The surface covered by this 92-residue minibinder was a stretch of β-sheet on a PhnB-like domain-containing protein, flanked by loops and short helices and rich in methionines and aromatic residues. All structures and outcomes here were computed, with effects on binding inferred from modelled complexes rather than measured.

Target sequence: MKIVTSLSFPGTCREAFDFYARALGGRITTTLTYGEAPPEMPVPDQIRDWLMHCWLEVGDQALMGSDMHPDYTPDMHRPKDGFDVTLHAADVDEGRRLFEALADGGEVRMPFAESFWSPGFGGLTDRFGVPWMVNVVAGPDWKPAHERASEA

Starting binder: SEALRKIMQDLIKKFAKVAYDEAKKVAEEKGLPPDIDINVTPPLFRKKDGSYHLLLVFHATIPASGEKVVLIVGVEIKGDKVKELGKKVKKN

Co-folded model of the target and the binder:
Amino acid sequence: MKIVTSLSFPGTCREAFDFYARALGGRITTTLTYGEAPPEMPVPDQIRDWLMHCWLEVGDQALMGSDMHPDYTPDMHRPKDGFDVTLHAADVDEGRRLFEALADGGEVRMPFAESFWSPGFGGLTDRFGVPWMVNVVAGPDWKPAHERASEA
Amino acid sequence: SEALRKIMQDLIKKFAKVAYDEAKKVAEEKGLPPDIDINVTPPLFRKKDGSYHLLLVFHATIPASGEKVVLIVGVEIKGDKVKELGKKVKKN
């Protein structure tokens, strides 16, 4: 079994996933537009280039995305709330780079900084309204600041 | 509703099998094991004339090669009546 997050957008899925591919160092391997639907399906001209599906690979992990038009699927287009997509970075430099890249044009909710339990942790909402957290995985030798200060 | 939920379950079961069979043909043509993973991504949208137009997307993956066969199905739902508008197979 695999867990894959699926994100919905109001016509901005292609822009969002191009942004995530750059920020995360991933590759979009599959896209399907509404215009690629069977010809018998009456697809409004306005959304023919919108993505009905997008698949982004990042290493051995993935994200899915799609566009939902509010006039056609009003209950499917909701503010992204009550969850975060969390990135666990290998070190502080990677964590900060990921955080700053995703936060570009968005809103910082919790500044990326060391805490008592992590070398780096922060929260943001990106410019497409997707909530993220970035955490740095502590190495075996990492100590929080209060333990480093007491050793000095 | 319960009626719409049942309609959706029946559509998914029917077309998951279609996607599976299409991917199985591709696997057999290439001499690959016929193990097929199915993932469904149903993008739903509604016409404002009181009917629903539904696009169902089935991703059938051949794990031995990573190849995907994509089945895209268009459905119209009008009240409790269901009509298949068309389907399309895309190989990636």
């Amino acid at each position: 079994m695999k867990i894959v997050t699926s994100l919905s957008f109001p016509g901005t899925c292609r822009e969002a996933f191009d942004f995530y591919a750059r920020a995360l160092g991933g590759r979009i391997t599959t896209t399907l537009t509404y215009g690629e639907a069977p010809p018998e399906m009456p697809v409004p001209d306005q959304i023919r280039d919108w993505l009905m599906h997008c698949w982004l690979e990042v290493g051995d992990q993935a994200l899915m995305g799609s566009d939902m038009h509010p006039d056609y699927t009003p209950d499917m287009h909701r503010p992204k709330d009550g969850f975060d997509v969390t990135l666990h970075a290998a070190d502080v430099d990677e964590g900060r780079r990921l955080f700053e890249a995703l936060a570009d044009g968005g809103e910082v909710r919790m500044p990326f900084a060391e805490s008592f339990w992590s070398p780096g942790f922060g929260g943001l909402t990106d410019r497409f309204g997707v909530p993220w957290m970035v955490n740095v995985v502590a190495g075996p030798d990492w100590k929080p600041a209060h333990e480093r200060a007491s050793e000095a | 509703s319960e009626a719409l939920r049942k309609i959706m379950q029946d559509l998914i079961k029917k077309f998951a099998k279609v996607a599976y069979d299409e991917a199985k043909k591709v696997a057999e043509e290439k001499g690959l094991p016929p193990d097929i993973d199915i993932n469904v991504t149903p993008p739903l949208f509604r016409k404002k004339d009181g009917s629903y137009h539904l696009l169902l997307v089935f991703h059938a993956t051949i794990p031995a090669s990573g190849e995907k066969v994509v089945l895209i199905v268009g459905v119209e739902i009008k009240g409790d009546k269901v009509k298949e508008l068309g389907k399309k197979v895309k190989k990636n």

Each variant was built on the best design so far, called the parent. The first carried Pro43Ile in binder strand 1, where proline only grazed target Tyr34, Met52 and Met68. Predicted affinity rose sharply, and this became the parent. Isoleucine packed against all three and target Thr73, probably filling a hydrophobic space while restoring a backbone NH suited to a strand. Nearby, binder Asp37 gained a salt bridge to target Lys2, and binder Asn39 settled against target Trp55 and Met64.

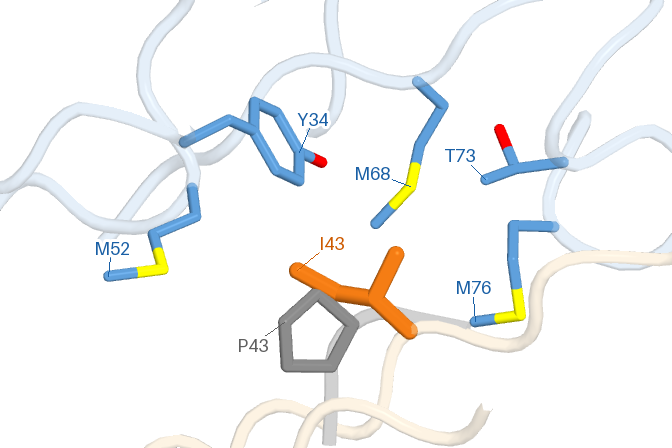
Pro43Ile with target Tyr34, Met52, Met68, Thr73 and Met76, showing the old side chain in gray, the new one in orange and target residues in blue. Here and below, any dashes link polar atoms that lie close in one sampled model; a bond that most other predictions lack is treated as absent in the text.

Next came Val40Ala in strand 1 with Val70Ile in strand 3. Binder Val40 had brushed target Met64, while Val70 rested against target Leu32. The pair ranked higher, and both mutations were kept. Ala40 still only skimmed Met64, and Ile70 lightly touched target Thr30 and Leu32. These contacts did not explain the gain, and neither mutation was tested alone.

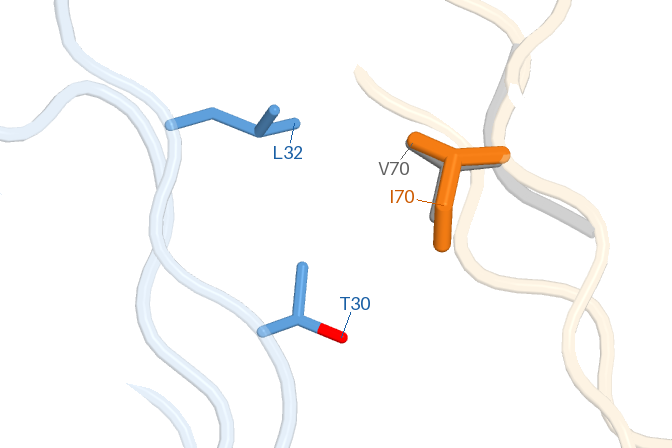
Val70Ile beside target Thr30 and Leu32.

Phe45Gln in strand 1 was combined with Lys88Leu in strand 4. The phenylalanine lay among target Tyr34, Met41, Pro44, Ile47, Tyr72 and Thr73, while the lysine touched target Pro38 and hydrogen-bonded to the backbone of Glu36. This variant underperformed badly in silico and was dropped. It could not be placed reliably on the target. Losing either the aromatic packing or the hydrogen bond could have contributed.

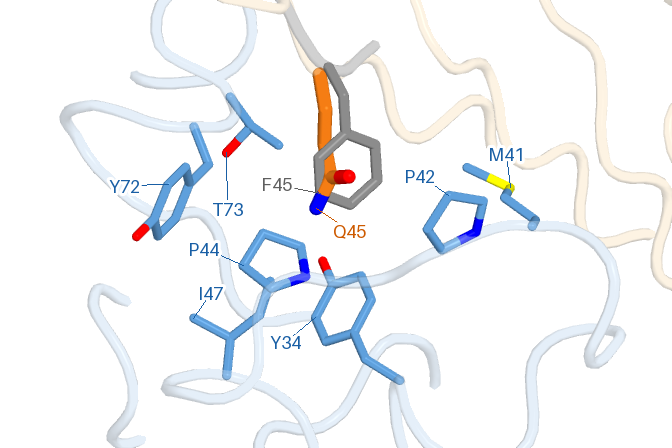
Phe45Gln laid onto the parent's pose, with target residues including Tyr34, Met41, Ile47 and Tyr72.

In strand 2, His59Gln replaced a histidine that hydrogen-bonded to target His53 and packed against both that residue and Trp55. The mutation was computed to be favorable and joined the parent. Glutamine kept the same contacts, so the reason was unclear, though its flexible amide may have allowed better hydrogen-bond geometry.

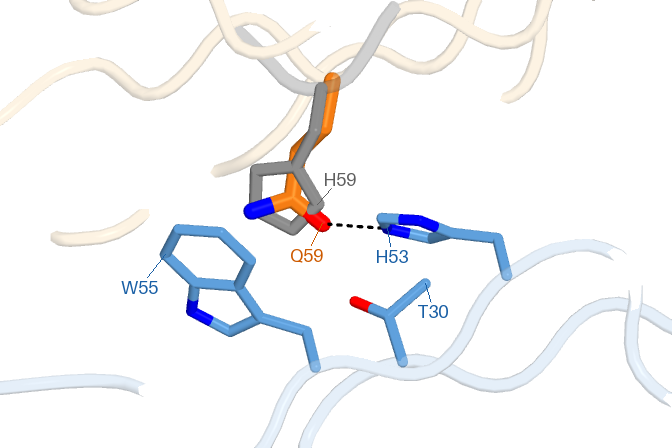
His59Gln with target Thr30, His53 and Trp55.

Phe45His exchanged the binder ring nestled among target Tyr34, Met41, Tyr72 and their neighbors for an imidazole. Predicted affinity fell steeply, so phenylalanine stayed. Histidine retained only the Tyr72 contact. Binder Arg46 also lost its backbone hydrogen bond to that tyrosine, and binder Ile43 and Leu44 parted from target Thr73 and Asp75, respectively. As with glutamine, a smaller, more polar side chain seemed unable to anchor the strand in this hydrophobic pocket.

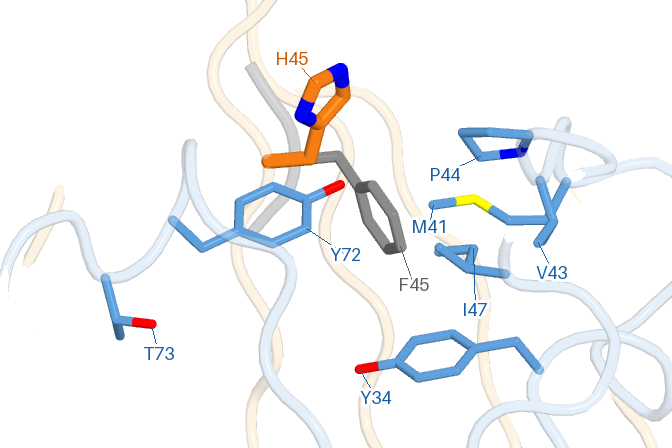
Phe45His among target residues including Tyr34, Met41, Pro44 and Tyr72.

Val57Arg altered a strand 2 residue that sat against target Met52 and His53. It was predicted to destabilize the complex strongly and was discarded. Arginine kept both contacts, reached target Leu32 and hydrogen-bonded to target His53, but binder Gln59 stopped packing against that histidine. Crowding a long, charged side chain into the interface probably cost more than the new bond returned.

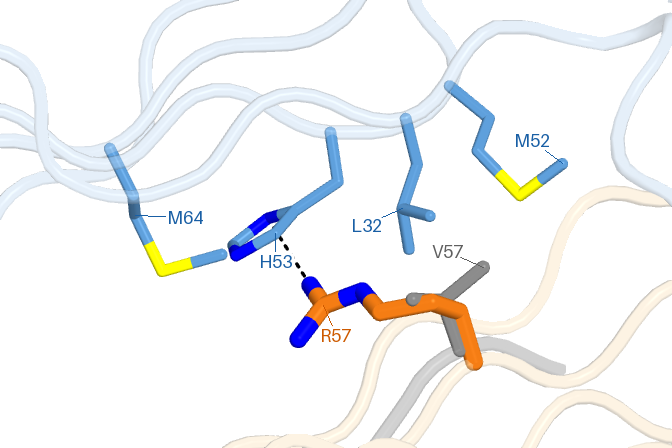
Val57Arg with target Leu32, Met52, His53 and Met64.

Gly74Met added a side chain in strand 3, where glycine had made only glancing contact with target Pro38 and Met41. The variant ranked far lower, leaving the parent in place. Methionine packed against target Pro38 and Met52, but the binder shifted. Some new contacts formed, while binder Asp37 lost its salt bridge and Ile43 left target Tyr34. The original pose apparently lacked room for this much bulk.

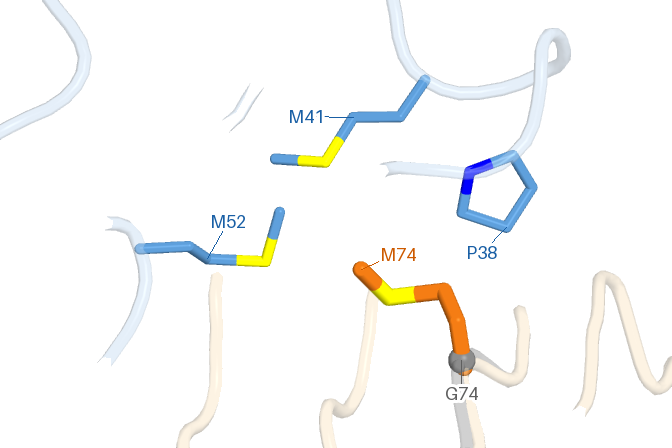
Gly74Met with target Pro38, Met41 and Met52, the parent laid onto the new pose.

Asn39Asp and Pro42Lys came together in strand 1. The asparagine lay against target Trp55 and Met64, and the proline just reached target Met68 and Met76. The combination was computed to be highly unfavorable and was not kept. Asp39 held only Trp55, while Lys42 hydrogen-bonded to target His53 and the backbone of Gly65. Binder Ile43 lost target Tyr34 and Met52 to its neighbor Leu44, and the Asp37 salt bridge disappeared, suggesting that the strand had been reseated in a poorer arrangement.

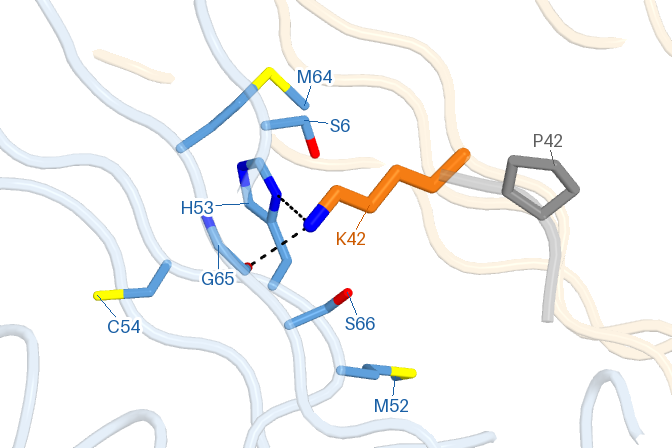
Pro42Lys with target residues including Met52, His53, Met64 and Gly65.

At the binder's C-terminus in strand 4, Asn92Gln lengthened a residue that hydrogen-bonded to target Thr30 and the backbone of Thr29. Predicted affinity hardly moved, and the parent stayed. Glutamine kept only the Thr30 bond, but binder Lys68 picked up one to Thr29, perhaps compensating.

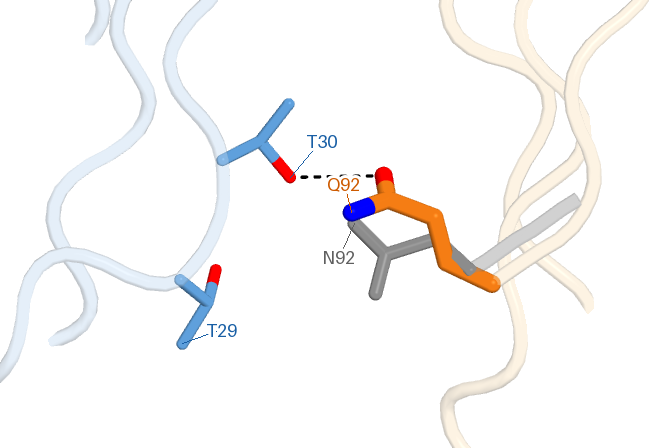
Asn92Gln beside target Thr29 and Thr30.

Gln9Glu lay in binder helix 1, at a position with no persistent target contact. It ranked about level with the parent and was not adopted. Glutamate made no lasting contact either, so the added charge was presumably too distant to matter.

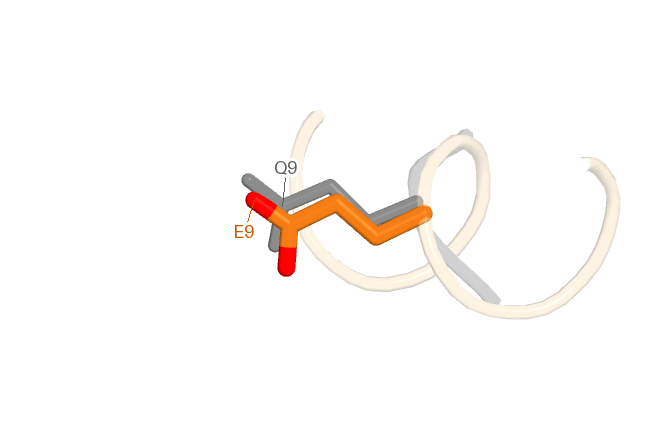
Gln9Glu, with no target residue near enough to be drawn.

Asn39Asp was then paired with Asn92Gln, changing the asparagines that met target Trp55 and Met64, and Thr29 and Thr30, respectively. The pair was computed to be roughly neutral, and the parent was retained. Asp39 kept both packing partners, and Gln92 again bonded to Thr30. Since aspartate was tolerated here, Pro42Lys was the likelier cause of the earlier drop.

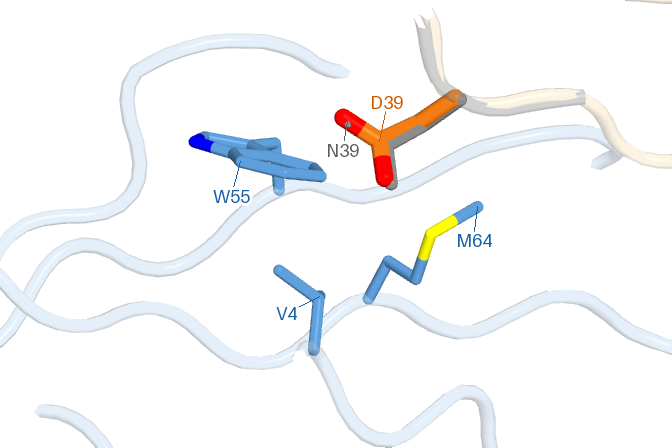
Asn39Asp with target Val4, Trp55 and Met64.

Another variant combined Asn39Ser, at the position facing target Trp55 and Met64, with Leu55Gln in strand 2, where leucine fitted against target Tyr34, Ala37, Met41 and Met52. Predicted affinity dropped markedly, and neither mutation was carried forward. Serine lost Trp55, glutamine only brushed the leucine's partners, and binder Phe45 lost target Met41. A polar amide in that greasy patch was a plausible cause, though the two effects were not separated.

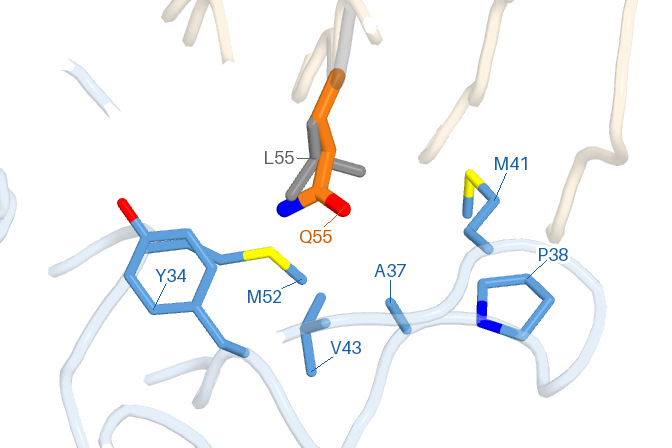
Leu55Gln among target residues including Tyr34, Ala37, Met41 and Met52.

His53Asn in binder strand 2 accompanied Lys90Arg in strand 4. The binder's histidine touched target Met41, while the lysine lay along target Leu32 and formed a salt bridge with Glu36. The variant roughly matched the parent in silico and did not replace it. Both new residues reproduced those contacts, with arginine preserving the positive charge, which probably explained the tolerance.

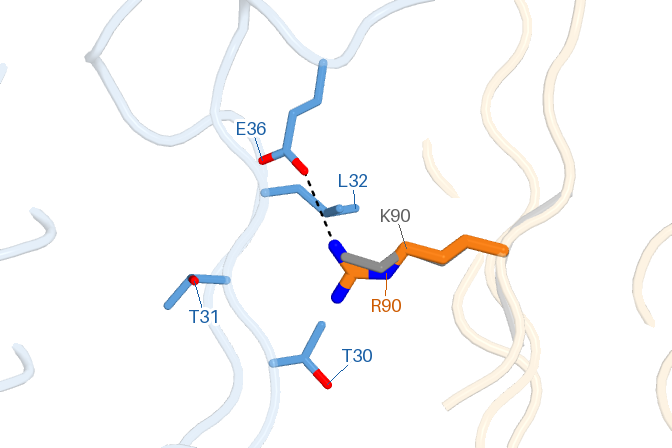
Lys90Arg with target Thr30, Thr31, Leu32 and Glu36.

Asn92Ser shortened the binder residue that bonded to target Thr29 and Thr30. The ranking was essentially unchanged, and asparagine stayed. Serine held no stable contact, suggesting that those hydrogen bonds added little, perhaps because water competed for them at the chain end.

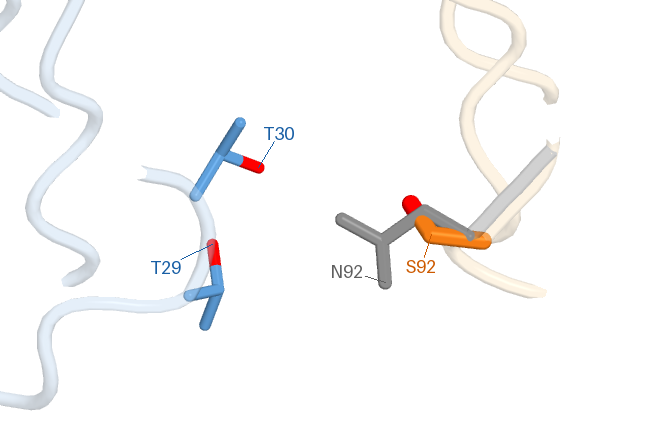
Asn92Ser beside target Thr29 and Thr30.

Arg46Glu in strand 1 was tried with Val57Ile in strand 2. The arginine shared a backbone hydrogen bond with target Tyr72, touched Pro74 and formed a salt bridge with Asp75, while the valine met target Met52 and His53. The pair was predicted to destabilize the complex and was set aside. Glu46 kept the backbone bond but placed a negative charge near target Asp75, which also lost contact with binder Leu44. Ile57 kept valine's partners, so repulsion seemed the likelier explanation, although neither mutation was isolated.

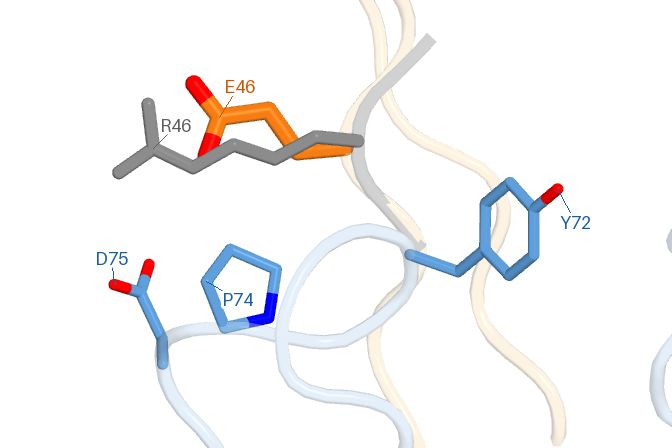
Arg46Glu with target Tyr72, Pro74 and Asp75.

The best design overall carried Val40Ala, Pro43Ile, His59Gln and Val70Ile. It ranked far higher than the starting binder, and its interface was predicted with confidence.

Final binder: SEALRKIMQDLIKKFAKVAYDEAKKVAEEKGLPPDIDINATPILFRKKDGSYHLLLVFQATIPASGEKVILIVGVEIKGDKVKELGKKVKKN

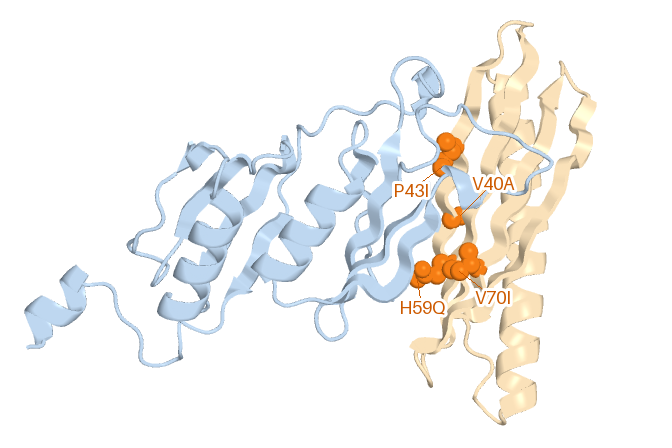
The final complex, with the target in pale blue, the binder in pale orange and side chains that differ from the start as orange spheres.

Against this target, the predictions favored a hydrophobic center of binder Ile43, Phe45 and Leu55, covering the patch around target Tyr34, Met41, Met52 and Tyr72. Single mutations supported the first two directly. Beside that center, they favored compact binder residues, Val57 and Gly74, and a neutral hydrogen-bonding Gln59 facing target His53.

At the rim, the best model paired binder Asp37, Arg46, Lys68 and Lys90 with the opposite charges of target Lys2, Asp75, Glu57 and Glu36, though none of these salt bridges was tested in isolation. Binder positions 9, 39, 53, 90 and 92 tolerated conservative changes. The predictions argued against polar residues at 45, arginine at 57 and bulk at 74, and, less certainly, against lysine at 42, glutamine at 55 and a negative charge at 46.